# Mutating an antibody Fv against an Mrr-like N-terminal domain

The target is a bacterial protein containing a restriction system Mrr-like N-terminal domain. Its site is largely helical and mixes aromatic side chains with polar ones.

Target sequence: MNRNDLPNILYDTLDQLGGKADIVSVCKYIWEHYQTQLEHSENLFYTWQYDIRWAATELRKLGKMESAKVSSRGIWKINNRS

Starting Fv: VH: EVQLVQSGAEVKKPGASVKVSCKASGYTDNFYPMHWVRQAPGQGLEWIGYIFQLIGVTTYRRKFQGRVTMTADTSTSTVYMELSSLRSEDTAVYYCARFDRTSYGLHYWGQGTLVTVSS VL: DVQVTQSPSSLSASVGDRVTITCRSSQSLLYSNGNNYLSWYLHKPGKAPQLLIYEASNRASGVPDRFSGSGSGTDFTLTISSLQPEDFATYYCQQLYSPRLTFGQGTKVEIK

In silico complex, binder last:
Amino acid sequence: MNRNDLPNILYDTLDQLGGKADIVSVCKYIWEHYQTQLEHSENLFYTWQYDIRWAATELRKLGKMESAKVSSRGIWKINNRS
Amino acid sequence: EVQLVQSGAEVKKPGASVKVSCKASGYTDNFYPMHWVRQAPGQGLEWIGYIFQLIGVTTYRRKFQGRVTMTADTSTSTVYMELSSLRSEDTAVYYCARFDRTSYGLHYWGQGTLVTVSS
Amino acid sequence: DVQVTQSPSSLSASVGDRVTITCRSSQSLLYSNGNNYLSWYLHKPGKAPQLLIYEASNRASGVPDRFSGSGSGTDFTLTISSLQPEDFATYYCQQLYSPRLTFGQGTKVEIK
């Protein structure tokens, strides 16, 4: 796993959590399902909780995630339009 | 600036438990693990474990597995380390230390907490 | 677990001397990004440890330029180019390559 895998992982995580979640729930889900990959991700192991915020920004640029301006504070929400 | 402030010195009897706190202040974020490190008299630095504060996930050095518990209270920016079944060889100064991604190391350290275990 | 071993365990030196301390790892600390995840710390009695060098060769903020780190893979060196009175301390290498961190045994530097 590397940093560039995080946008797809974040999208899939939000989808599995019902399309929206807070950042704590997102990070818990990612740890529960990707722990082994994170443990073998070299420096990303220490920084992934910080880097997932960059992944959210990337999804917003692609139109796959709702703008922070529109979402409730502390809630990440995907757009279900492919 | 990040500052780590630990609870005061403790004197314990063998078989007791101790709980040390570490409160972060200044610019704080919960995205990086908090580590615990100790130094017994005449010994080197010994890593105990860490906690990912945001999600409460822990990893401990194997020799402490079953005796140490680390917890975090994100609302107060405080982490705790509890060591149970204390022995005289657990007498040490206990430090909290935080990883920092810009220096890729344990950049921020608490002042240390002396725990003395004596009969 | 990844082991790191320091040499020497202690040394005596005069102010102005060049001092070298070595650290050897049981496995390579080099990541695919080209960085070695080995740190050096200074520790004085009654004080918290202080990060000196990270990623084998980078000085932490505020660390004097007489301190330098070198090496790659399994063999690393801390150098103090001109020892100062405030450099009396114990020095530790520490690997951050694996999730379970380990420190070297320490090297006590005594001022003659």

Antibody residues carry H: or L: for the heavy or light chain and are numbered sequentially along each. Target residues have no prefix. All structures and binding effects here are model predictions, not experimental findings.

Initially, CDR-H2 covers the hydrophobic patch around W31, F45 and W48, CDR-H1 and CDR-H3 meet Y50, and CDR-L1 reaches E42 and N43. Each step mutates the incumbent, the best design so far, and is judged against it.

## Step 1: H:F99Y and H:Y104K

H:F99Y with H:Y104K, both in CDR-H3, gives a poorer predicted binder. The new hydroxyl of H:Y99 hydrogen-bonds to N43, but the lysine gives up the old tyrosine's bond to the N43 backbone. H:R101 also loses its bond to Y50 and approaches the like-charged R3. These costs may outweigh the gain, and the start remains the incumbent.

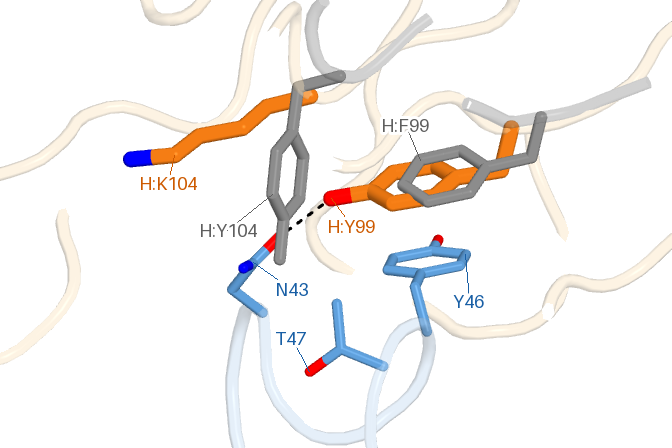
H:F99Y and H:Y104K near N43, Y46 and T47, with old side chains gray, new ones orange and target residues blue. Throughout, dashed lines are the polar contacts of just the one model drawn; the text goes by what most predictions agree on, which may be fewer bonds.

## Step 2: H:I55S and H:V57M

With H:I55S and H:V57M in CDR-H2, the Fv is expected to be a far weaker binder. In the incumbent, H:I55 nestles among C27, K28, W31 and W48, and H:V57 touches W31. The variant cannot be placed reliably, so its contacts are unknown. Small, polar serine plausibly suits this patch badly, though methionine may share the blame.

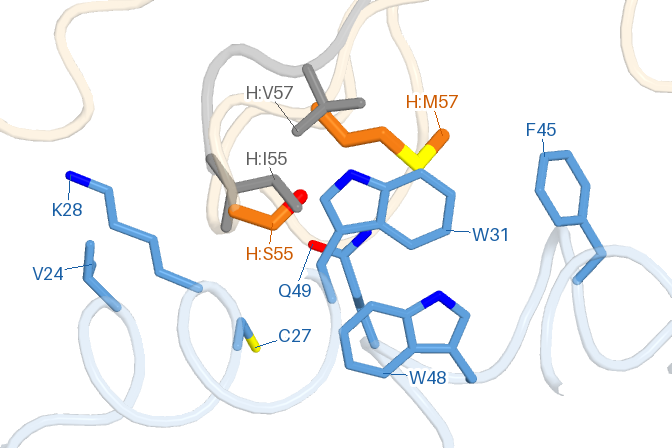
H:I55S and H:V57M beside C27, K28, W31 and W48.

## Step 3: H:F31L and H:V57I

Pairing H:F31L in CDR-H1 with H:V57I makes a poorer predicted binder. Leucine still meets Q49, Y50 and R53, and isoleucine still meets W31. However, H:L54 loses Q49 and H:I55 loses W31, suggesting that even conservative swaps can unsettle neighbouring packing.

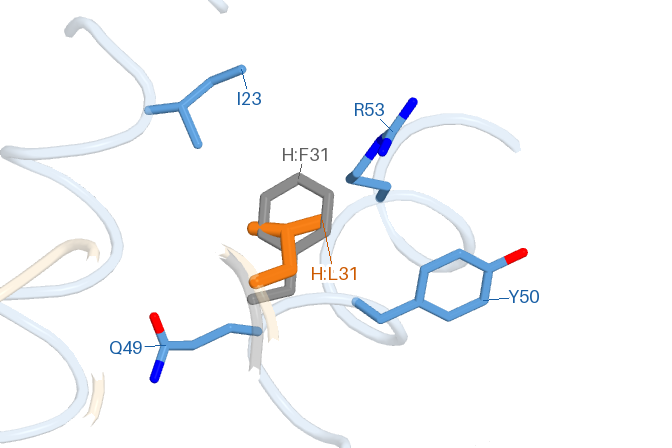
H:F31L beside I23, Q49, Y50 and R53.

## Step 4: H:Y32F and L:L101H

H:Y32F in CDR-H1 and L:L101H in CDR-L3 leave predicted binding about the same. The ring at H:32 contacts Y50 with or without its hydroxyl. The histidine gains a hydrogen bond to Y46, and L:N33 gains one to E42, but H:Y104 loses its bond to N43 and H:Y50 leaves F45. The changes appear to cancel, and neither mutation is kept.

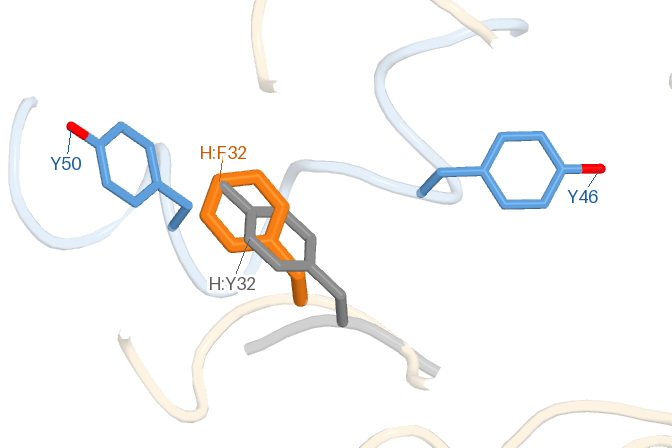
H:Y32F near Y46 and Y50.

## Step 5: H:V57F and L:Y31H

The variant carrying H:V57F and, in CDR-L1, L:Y31H is a far poorer predicted binder. Phenylalanine retains W31, while histidine keeps E42 but drops N43. H:I55 loses W48, and H:R101 its bond to Y50. The bulky ring at H:57 may crowd CDR-H2, although neither mutation is tested alone.

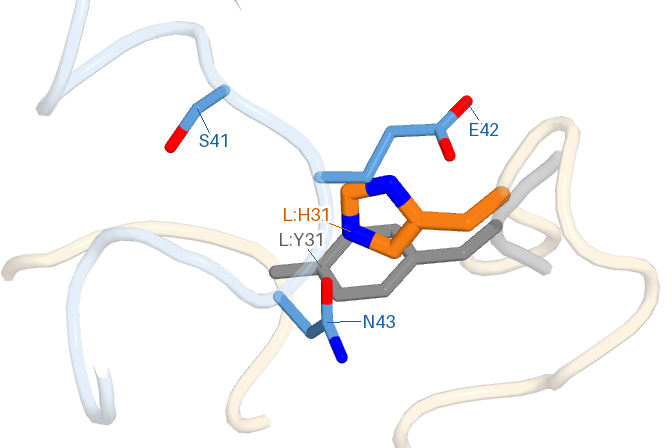
L:Y31H beside S41, E42 and N43.

## Step 6: H:Y104K and L:Y31G

H:Y104K combined with L:Y31G yields a better predicted binder, which becomes the incumbent. Both old tyrosines lie against N43, whereas the lysine only grazes N43 and the glycine only grazes E42. In exchange, L:Y37 hydrogen-bonds to E42, H:Y32 reaches T47 and H:F52 reaches W48. Removing bulk may let the Fv settle more closely. H:Y104K also appears in step 1, so its partner mutation seems to matter.

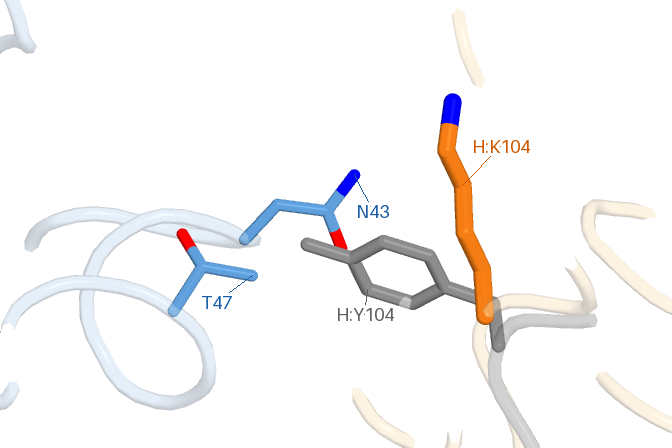
H:Y104K near N43 and T47.

## Step 7: H:F31W and L:G31S

After H:F31W and L:G31S, the design is expected to be a much weaker binder. Tryptophan adds I23 to the phenylalanine's contacts, and serine rests against E42. Yet L:S32 loses a hydrogen bond to E42, H:F52 loses W48, H:L54 loses Q49, and H:R101 nears R3. The larger side chains may win local contacts at the expense of overall fit.

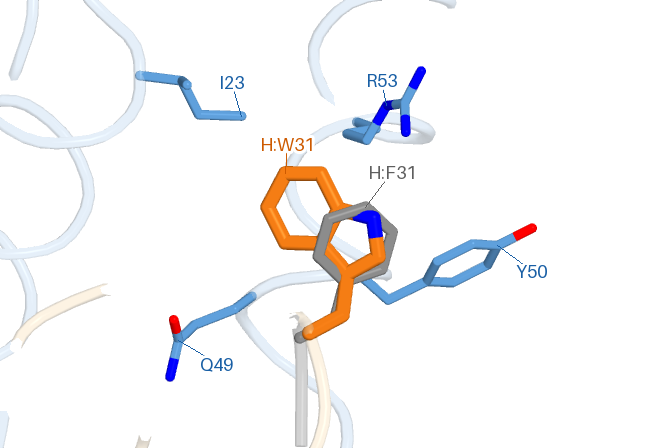
H:F31W beside I23, Q49, Y50 and R53.

## Step 8: H:F99Y and L:Y97K

H:F99Y with L:Y97K in CDR-L3 is expected to give a stronger binder, and both are carried forward. H:Y99 keeps its ring against Y46 and hydrogen-bonds to N43, while L:E55 loses its own bond to N43. The lysine largely relinquishes the old tyrosine's contact with E42, though its positive charge may complement that acid from a distance. The contrast with step 1 suggests that the accompanying light-chain mutations matter.

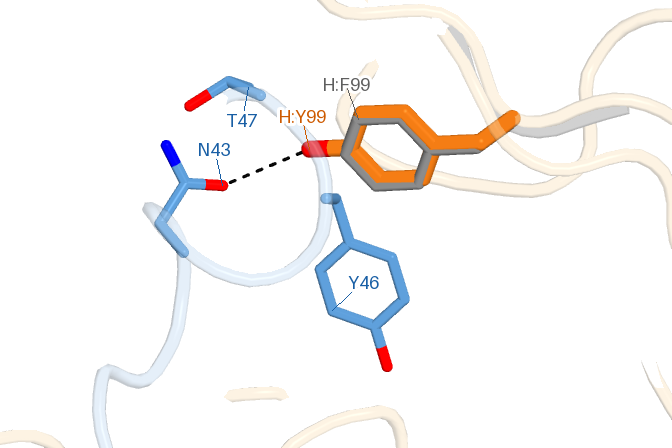
H:F99Y beside N43, Y46 and T47.

## Step 9: H:I55L and L:Y37N

A far poorer predicted binder results from H:I55L and L:Y37N. Leucine, branched differently from isoleucine, trades W31 for Q49. In CDR-L1, the short asparagine loses the tyrosine's hydrogen bond to E42 and its contact with N43. H:L54 also leaves Q49, and H:R101 no longer bonds to Y50. Either mutation could account for the drop.

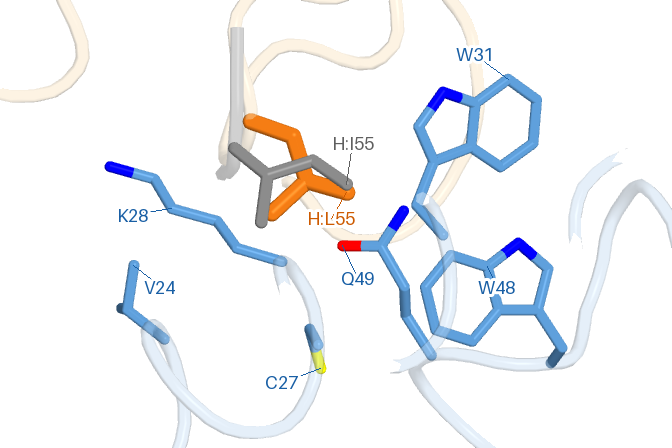
H:I55L among C27, K28, W31, W48 and Q49.

## Step 10: H:P33S and H:R101Y

With H:P33S in CDR-H1 and H:R101Y in CDR-H3, a weaker binder is expected. Serine scarcely reaches Y46, which the proline ring lies against. Tyrosine preserves arginine's contacts with T47 and Y50 but hydrogen-bonds to D51 instead of Y50, and H:Y32 loses T47. Reduced packing or the loss of a positive charge near D51 may be responsible.

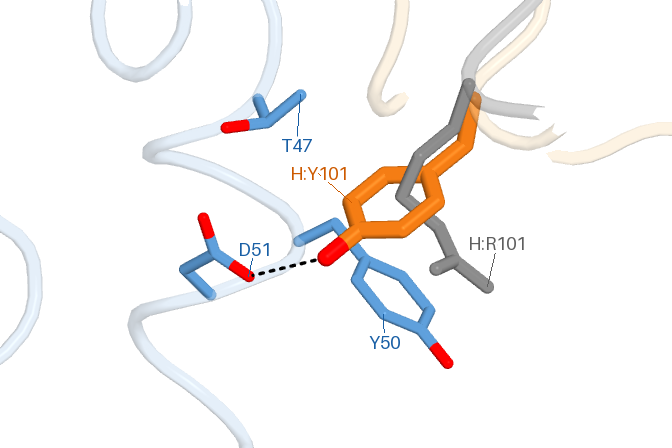
H:R101Y beside T47, Y50 and D51.

## Step 11: H:Q53P and H:H107G

H:Q53P in CDR-H2 and H:H107G in CDR-H3 produce a better predicted binder and join the incumbent. Neither position holds a steady target contact before or after, so the effect is presumably indirect: proline restricts a backbone, and glycine frees it. Elsewhere, H:R101 exchanges its hydrogen bond to Y50 for a salt bridge with D51, H:T28 reaches Y50, and H:Y99 replaces H:Y32 against T47.

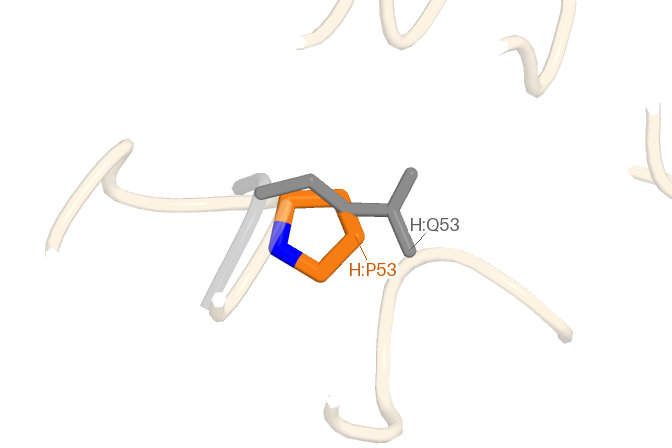
H:Q53P, with no target residue close enough to be drawn.

## Step 12: H:Y99F and H:K104G

H:Y99F with H:K104G gives a comparable predicted binder, so the incumbent stays. Phenylalanine retains Y46 and T47 and touches N43 without bonding to it, while glycine, like lysine, hardly engages N43. L:E55 regains its bond to N43, perhaps compensating. H:I55 loses W48 and H:R101 loses its salt bridge, so neither contact seems indispensable.

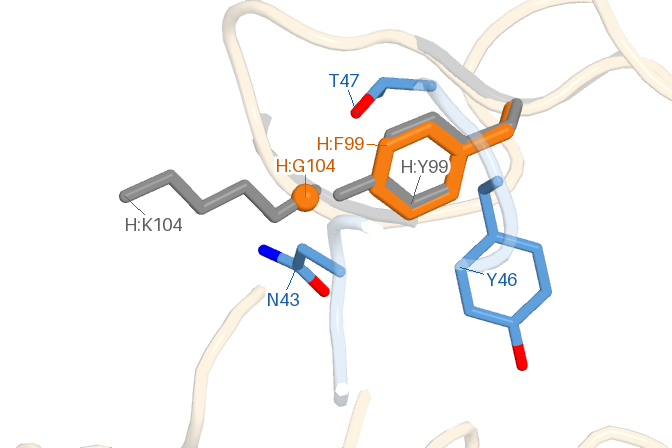
H:Y99F and H:K104G near N43, Y46 and T47.

## Step 13: H:H35I and H:Y50N

Predicted binding is essentially unchanged by H:H35I in CDR-H1 and H:Y50N in CDR-H2, and neither is adopted. Isoleucine makes fuller contact with Y46 than histidine does, while asparagine abandons F45. L:L96 loses its backbone bond to Y46, and L:L101 its contact there. The new hydrophobic packing may offset these losses.

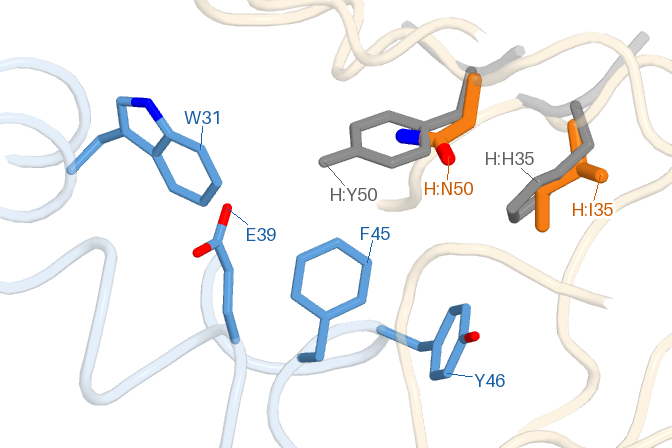
H:Y50N and H:H35I near W31, E39, F45 and Y46.

## Step 14: H:R101Y and L:L96N

H:R101Y, now with L:L96N in CDR-L3, makes a poorer predicted binder. Tyrosine removes the positive charge near R3 but forfeits Y50 and the D51 salt bridge, keeping only T47. Asparagine loses leucine's packing and backbone bond with Y46, and H:L54 slips from C27 and Q49. Any relief from repulsion seems too small to repay these losses.

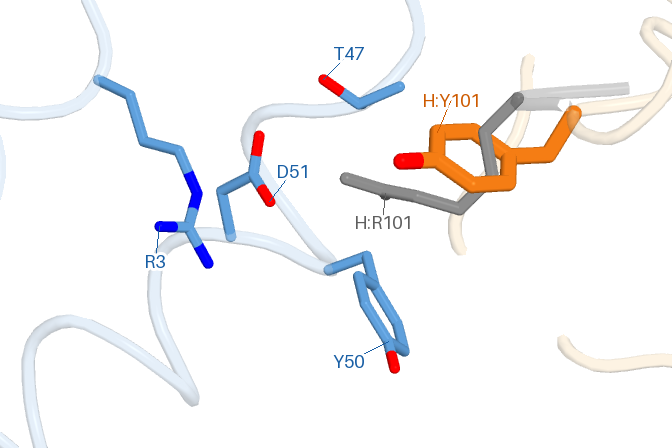
H:R101Y near R3, T47, Y50 and D51.

## Step 15: H:L54G and H:I55V

The Fv with H:L54G and H:I55V is expected to be a weaker binder, leaving the incumbent in place. Leucine and isoleucine together cover V24, C27, K28, W31, W48 and Q49. Their smaller replacements merely brush this surface, probably leaving hydrophobic area unburied.

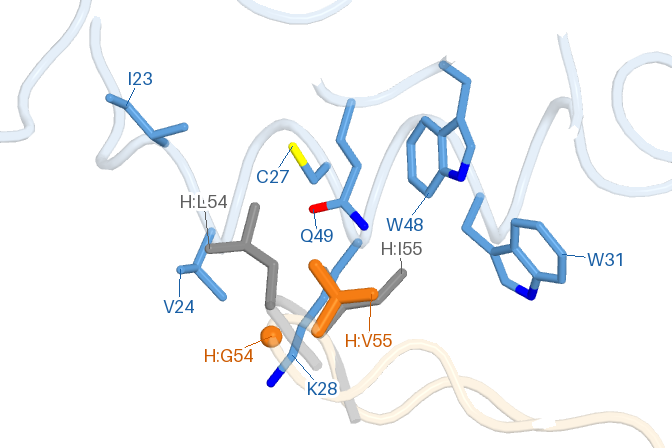
H:I55V and H:L54G beside V24, C27, K28, W31, W48 and Q49.

## The resulting design

The best design is the incumbent from step 11, a far better predicted binder than the start, with a confidently modelled interface. It carries H:Q53P, H:F99Y, H:Y104K, H:H107G, L:Y31G and L:Y97K.

Final Fv: VH: EVQLVQSGAEVKKPGASVKVSCKASGYTDNFYPMHWVRQAPGQGLEWIGYIFPLIGVTTYRRKFQGRVTMTADTSTSTVYMELSSLRSEDTAVYYCARYDRTSKGLGYWGQGTLVTVSS VL: DVQVTQSPSSLSASVGDRVTITCRSSQSLLGSNGNNYLSWYLHKPGKAPQLLIYEASNRASGVPDRFSGSGSGTDFTLTISSLQPEDFATYYCQQLKSPRLTFGQGTKVEIK

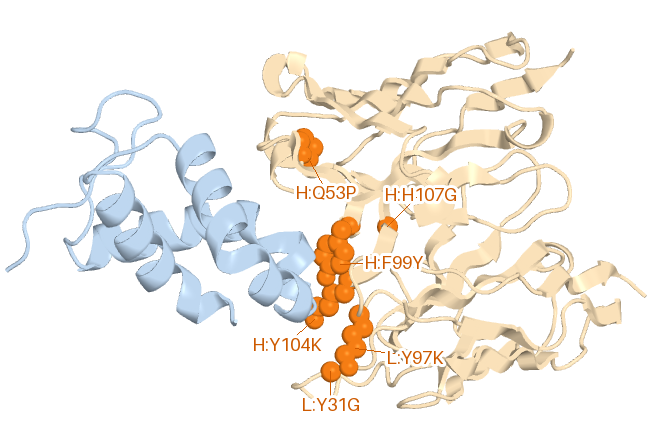
The whole final complex, with the target pale blue, the binder pale orange and side chains that differ from the start as orange spheres.

## What this target wants

The predictions favor a close-fitting hydrophobic CDR-H2, with H:F52, H:L54, H:I55 and H:V57 covering the surface around C27, W31 and W48, and H:F31 beside Q49, Y50 and R53. Y46 is surrounded by H:P33, L:L96, L:L101 and an aromatic ring at H:99. At the polar parts of the site, they favor arginine at H:101 near Y50 and D51, and hydrogen bonds from L:S32 and L:Y37 to E42.

Predicted gains come with replacing tyrosines near E42 and N43, and with proline and glycine at loop positions outside the contact surface. Because the mutations come in pairs, individual credit remains uncertain. On this evidence, avoid shrinking or reshaping H:L54 and H:I55, enlarging H:V57, resizing H:F31, shortening L:Y37 or trading H:R101 for tyrosine.